Mutating a minibinder against an HTH merR-type domain-containing protein

Our target is an HTH merR-type domain-containing protein: MKEPRIAVSTGKIDKRTLNGNNGTRRGKDKKPRKRKTGYYVLKDEVRAGLRARLDIIREYYGTQAEMCRRLGVTHQTIQQWRKRGMISASGAERVHRDYKRQGCKGYRASFCRPDLRFDSNGKALNRKCDRREMLRVVKESDFADSTKS

We start from this 92-residue minibinder: MPSKEELEKFREKLDYAGFELSLLHNKLKILKRKPEKMSKEEIEEILKRLKEKKDKYLEIFKDEEKFKSYVEEFKKIAEEIIEEAEEILKKL

Predicted starting complex, target first:
């Protein structure tokens, strides 16, 4: 299936800007760990859109049992996605592989997570959004009793 | 030549459109695996939705002159899936 990609060769046009962002390896050692003012989260409308896309994906599979079987995930994994309000990056990779296995046309991995970037094989290139228009700054004043940081 | 921002905005719309076609195509493929359980009504509903999505997105994309080749590819894919559904319907 020939899905048009951004005019870059592998869909990695912003990979350089993603390399240190969020430090996927460091998992916990980026700024958010000590949470100061100014760290970034997805805007509410983006999060609502991710939830709607998850609902569409679930409706597509028809039943949760079929979704589990096709994607190779547990019922609990799908419930975790629903609680979070978005499919995980690895889940998006699984949907991509499932559609390729089915021979379906039109699929693009970025549908599942438009906030992330994917290569032409459907592998996620980042685990945290780097698109400024989808993010807002969160400050301590945004929480009634902040503390988790 | 479109800017990076223009390309990202167009890609998001195209991704959504393509995924909706894929959803319907997969439903069709699932039904094809069990043809004795397939009903005309299910295929007709899929076909109706395919045509609606094709027309909807072609209208949304009608002024995307910088991305015409992508729009043409989307249209071709939609038409191929529609033809597949119509062929099945003729056999029922």
């Amino acid at each position: 299936m020939k899905e048009p990609r951004i005019a870059v060769s592998t869909g990695k046009i912003d990979k350089r800007t993603l390399n240190g962002n969020n430090g996927t390896r460091r998992g916990k050692d980026k700024k958010p760990r000590k949470r100061k003012t100014g760290y970034y989260v997805l805007k509410d409308e983006v999060r609502a859109g991710l939830r709607a896309r998850l609902d569409i994906i679930r409706e597509y599979y028809g039943t949760q049992a079929e979704m589990c079987r096709r994607l190779g995930v547990t019922h609990q994994t799908i419930q975790q996605w629903r609680k979070r309000g978005m499919i995980s990056a690895s889940g998006a990779e699984r949907v991509h592989r499932d559609y390729k296995r089915q021979g379906c046309k039109g699929y693009r991995a970025s549908f599942c997570r438009p906030d992330l970037r994917f290569d032409s094989n459907g592998k996620a290139l980042n685990r945290k959004c780097d698109r400024r228009e989808m993010l807002r700054v969160v400050k301590e004043s945004d929480f009634a009793d902040s503390t988790k940081s | 030549m479109p800017s990076k921002e223009e390309l990202e905005k167009f890609r998001e719309k195209l991704d959504y459109a393509g995924f909706e076609l894929s959803l319907l195509h997969n439903k069709l493929k699932i039904l094809k695996r069990k043809p004795e359980k397939m009903s005309k009504e299910e295929i007709e509903e899929i076909l109706k939705r395919l045509k609606e999505k094709k027309d909807k997105y072609l209208e949304i994309f009608k002024d995307e002159e910088k991305f015409k080749s992508y729009v043409e590819e989307f249209k071709k894919i939609a038409e191929e899936i529609i033809e597949e559904a119509e062929e099945i319907l003729k056999k029922l």

Every structure and every change in binding you'll meet here comes from prediction, not measurement.

Our first step is F19D. Here's my read on it: probably a large loss in affinity. In the parent, our best design so far, F19 sits on helix 1 and rests against the target's I56, I57, Y107 and F111. With aspartate there, the binder can't be placed reliably on the target. I infer that a small, charged side chain is a poor partner for this greasy patch. We keep F19.

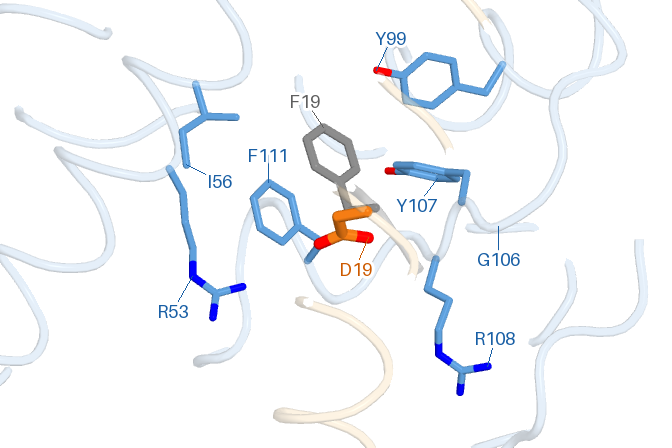
F19D laid onto the parent's pose near target I56, Y107 and F111, with the old side chain gray, the new one orange and target residues blue. Only one of the repeated predictions is pictured each time, with dashes for its possible hydrogen bonds; only those that persist from model to model count as bonds in the text.

Next comes D15A, one turn back along the helix. This variant probably binds far less strongly. The parent's aspartate makes a salt bridge with target R108 and a hydrogen bond to target S110. Alanine can do neither, which may be why no convincing complex emerges. D15 stays.

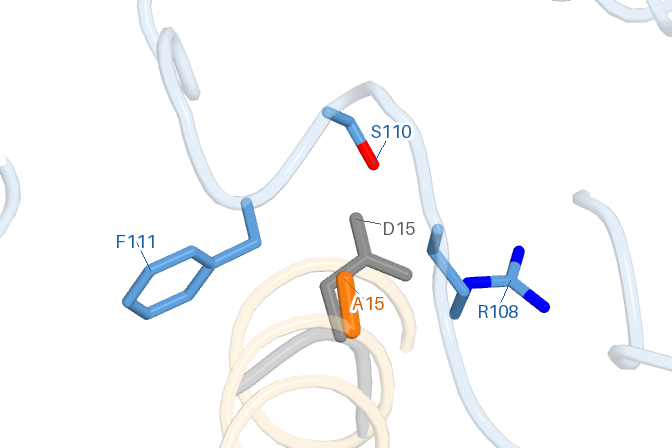
D15A laid onto the parent's pose, beside target R108, S110 and F111.

Now we take two mutations on helix 1 together. After L23M/N26R, the binder is predicted to gain affinity over the parent. Its L23 touched target I56 and Y60, and methionine keeps only Y60. Its N26 simply leaned on Y60, whereas arginine hydrogen-bonds to the target's Y60 and Q102 and also reaches C104, despite the like charge of target R70 nearby. That longer polar reach is a tempting explanation, but we can't divide the credit between the mutations. Both go forward in the new parent.

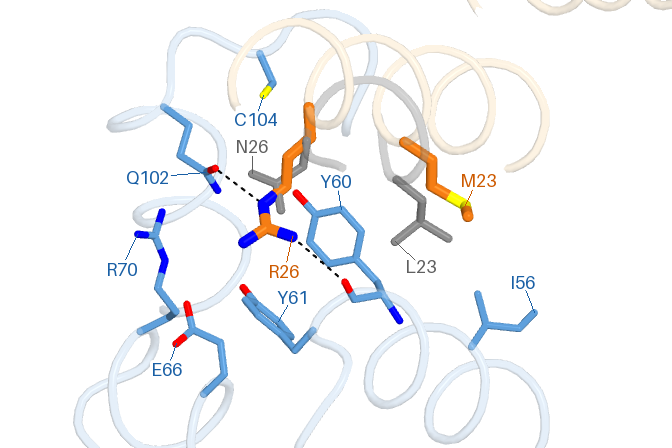
L23M/N26R, with target I56, Y60, R70, Q102 and C104 among the residues drawn.

If the binder takes on Y16K, its engagement with the target will likely be severely impaired. The tyrosine, also on helix 1, lies against target I56 and F111. Lysine finds no lasting partner, and the binder shifts position. Presumably this nonpolar surface prefers a broad ring to a flexible chain with a charged tip. The parent stands.

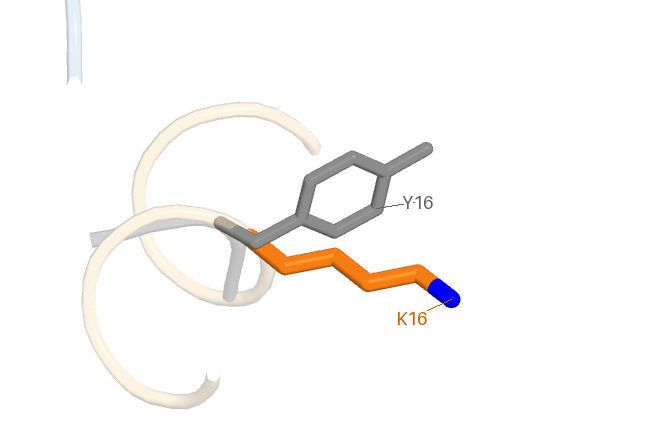
Y16K, with the parent laid onto the new pose and no target residue near enough to draw.

R26I in the binder is expected to lower affinity for the target sharply. Isoleucine is short and branched, and its side chain can't supply the hydrogen bonds that arginine makes to target Y60 and Q102. The variant has no dependable placement, so I suspect this spot needs reach and polarity. We hold on to R26.

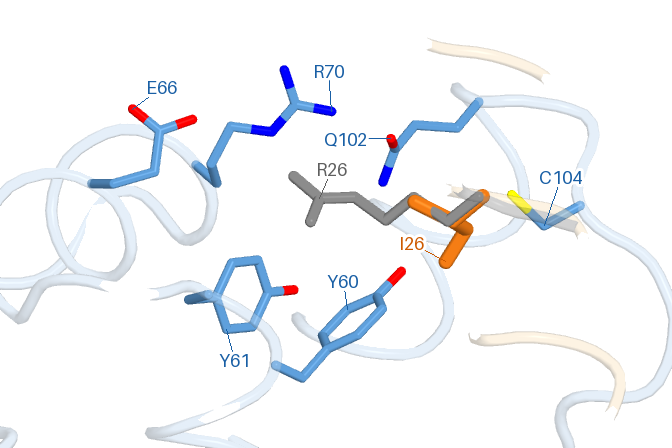
R26I laid onto the parent's pose, near target Y60, Q102 and C104.

Here's my read on E8D, near the start of helix 1: probably a gain in affinity. The glutamate pairs with target R131. Aspartate keeps that salt bridge and adds one to target R117, although it sits near the target's negative E133. The binder's E12 picks up a bridge to R131 too. Since the charge is unchanged, the shorter side chain may just fit this neighborhood better. D8 joins the parent.

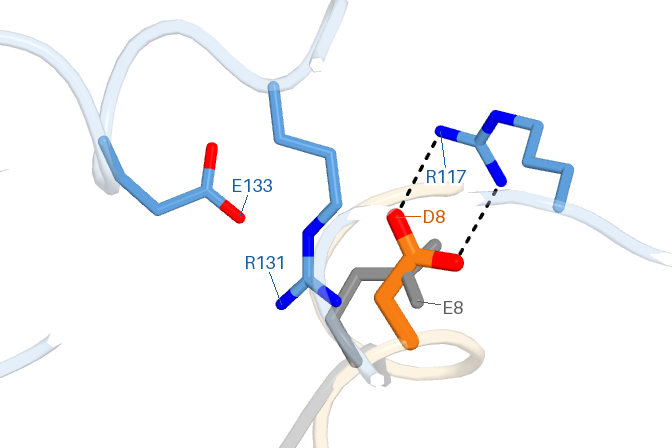
E8D among target R117, R131 and E133.

The D8E/H25F variant probably binds much less strongly. It reverses the previous step and also replaces the binder's H25, which lies along target C104 and K105 and hydrogen-bonds to the K105 backbone. Phenylalanine's ring cannot make that bond. No trustworthy complex is predicted, and since earlier designs managed with E8, I suspect position 25, though this step doesn't isolate it. We take neither mutation.

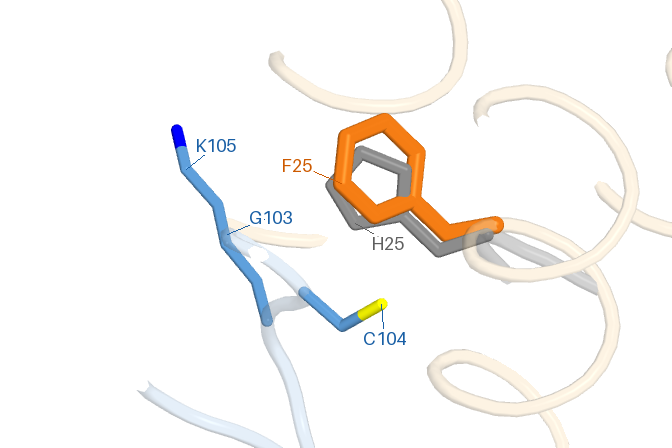
H25F from the D8E/H25F variant, laid onto the parent's pose beside target G103, C104 and K105.

After Y16W, the binder is expected to show a gain in affinity over the parent. Tryptophan keeps the tyrosine's contacts with target I56 and F111 and extends to target R53. Things move elsewhere too: the binder's E12 leaves target R131 and P114 for a salt bridge with R53, its R11 comes near the like charge of R131, and its R26 loses a hydrogen bond to the backbone of target Y60. The larger ring plausibly covers the patch more fully, offering the flat surface that lysine lacked. We carry W16 forward.

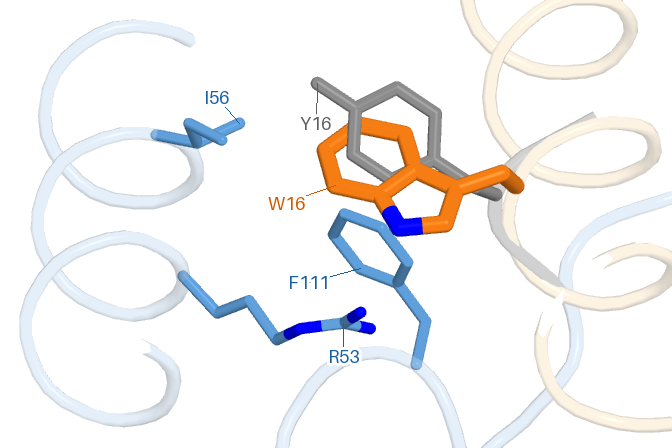
Y16W against target R53, I56 and F111.

If the binder takes on F19G, its hold on the target will likely be greatly weakened. Glycine removes the ring that nestles among target I56, Y107 and F111, and the binder no longer has a well-defined position. Glycine may also loosen the helix, but what it shares with the earlier aspartate is the missing ring, which seems the simplest explanation for both. F19 remains.

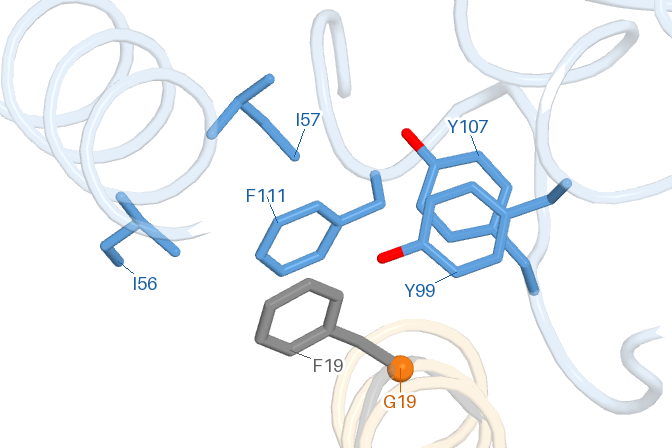
F19G laid onto the parent's pose, with target I56, I57, Y99, Y107 and F111.

S3T/H25Y in the binder is expected to lower affinity a great deal. The binder's S3 is in a loop and makes no persistent contact with the target, while its H25 has that hydrogen bond to the backbone of target K105. The predicted complex is too uncertain to show new contacts. Suspicion again falls on position 25, but again it has changed in company. The parent is unchanged.

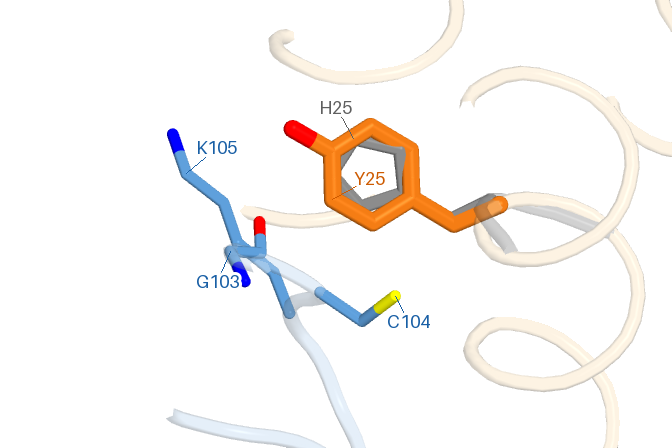
H25Y from the S3T/H25Y variant, laid onto the parent's pose near target G103, C104 and K105.

Here's my read on D15E: probably a loss in affinity. The aspartate fits against target R108, S110 and F111. Glutamate still hydrogen-bonds to S110, but gives up the R108 salt bridge and the F111 contact, and the binder's D8 stops resting against target R131. Taken with the alanine result, this suggests that position 15 needs both the charge and the short length. We stay with aspartate.

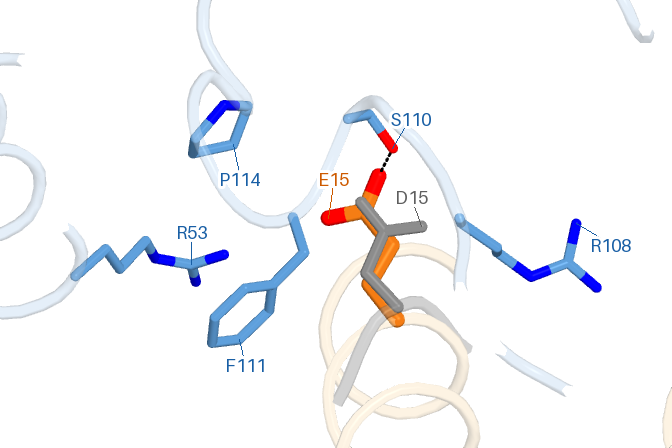
D15E with target R53, R108, S110, F111 and P114.

The K4R variant probably binds about as strongly as the parent. At this end of helix 1, lysine and arginine both put a positive charge near target R117. The binder shifts, but the like charges remain neighbors, so the swap seems to resolve nothing. We keep K4.

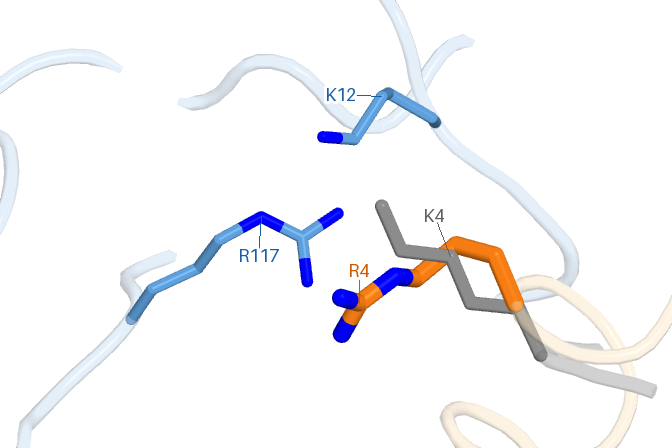
K4R near target K12 and R117.

After D8Q, the binder is predicted to be roughly level with the parent in affinity. Glutamine gives up the salt bridge to target R131, escapes the like charge of target E133 and touches target M134 instead. Those changes may cancel. So although aspartate outdid glutamate, a negative charge doesn't look essential here. With no clear gain, D8 stays.

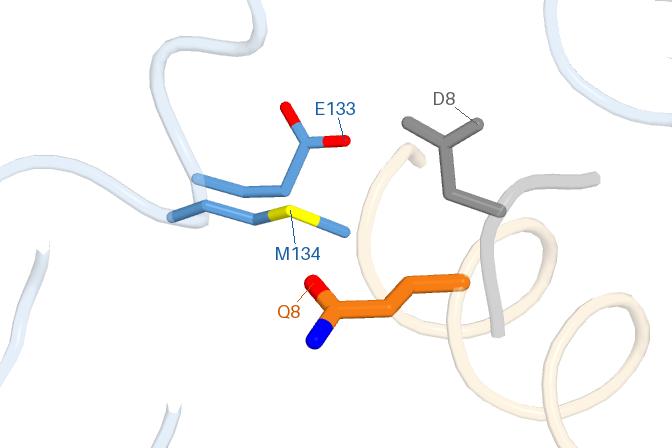
D8Q beside target E133 and M134, with the parent laid onto the new pose.

If the binder takes on H25Y alone, its engagement with the target will likely be badly impaired. Where histidine sat along target C104 and K105, tyrosine leaves us without a credible complex. Now we can say that this mutation is enough to do the damage without S3T. My inference is that the compact histidine ring presents a hydrogen bond to the target backbone in a way that neither tyrosine nor phenylalanine can copy. We retain H25.

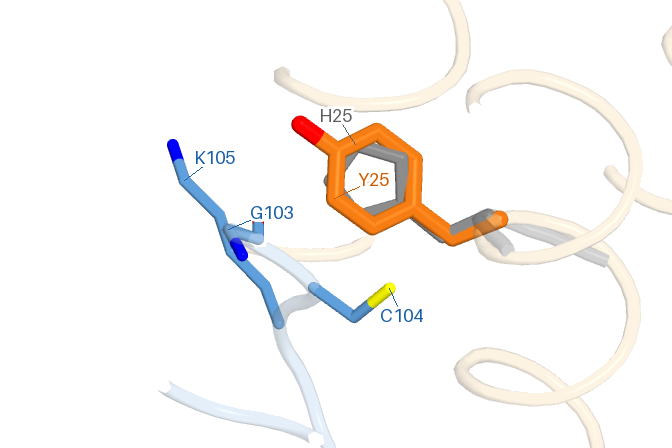
H25Y laid onto the parent's pose, next to target G103, C104 and K105.

Over on helix 3, I81K in the binder is expected to lower affinity steeply. The isoleucine only grazes target K105, so lost contact hardly explains why the variant can't be docked with any certainty. A new positive charge might repel K105, or lysine might disturb the binder's own packing. We leave I81 alone.

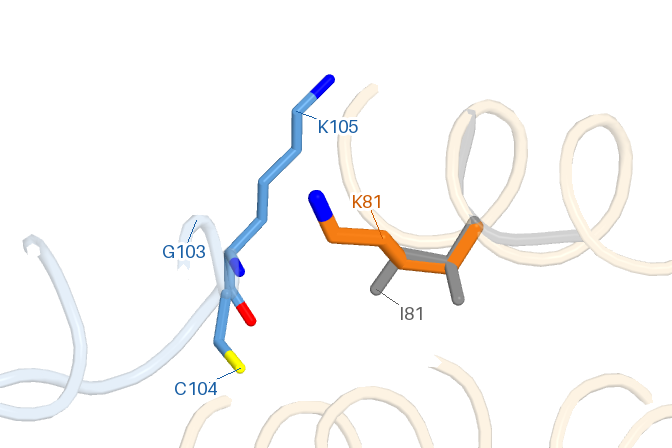
I81K laid onto the parent's pose, with target G103, C104 and K105.

Our best design, then, carries E8D/Y16W/L23M/N26R. Its interface is confidently modelled, and it is predicted to bind far better than the starting design.

Here is its sequence: MPSKEELDKFREKLDWAGFELSMLHRKLKILKRKPEKMSKEEIEEILKRLKEKKDKYLEIFKDEEKFKSYVEEFKKIAEEIIEEAEEILKKL

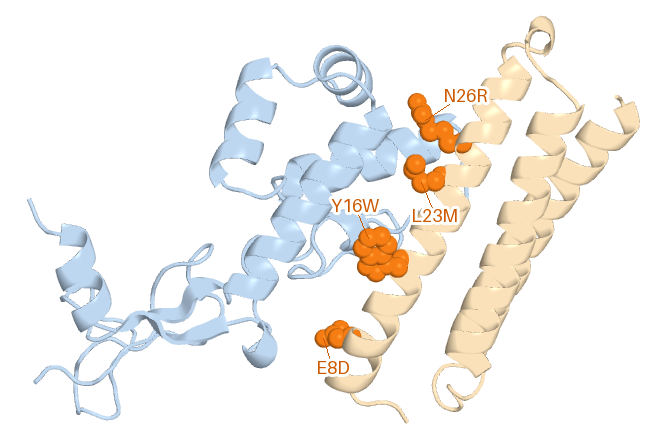
The whole final complex, with the target pale blue, the binder pale orange and the side chains that differ from the start as orange spheres.

So what does this target want? The predictions favor an interface carried by binder helix 1, with large aromatics at its center: W16 and F19 over the target's I56 and F111. Beside them they favor a short acid, binder D15, for target R108 and S110. Farther along, they favor binder H25 against the backbone of target K105, and a long hydrogen-bonding side chain, binder R26, reaching target Y60 and Q102. The binder's M23 came with that arginine, and its own worth is untested. Helix 3 lends support, with I77 and E80 meeting target K105.

There is more freedom at binder positions 4 and 8, where arginine and glutamine, respectively, are tolerated. The predictions argue against trading the central rings for charged or tiny residues, removing or lengthening the acid at 15, and placing tyrosine at 25, isoleucine at 26 or lysine at 81.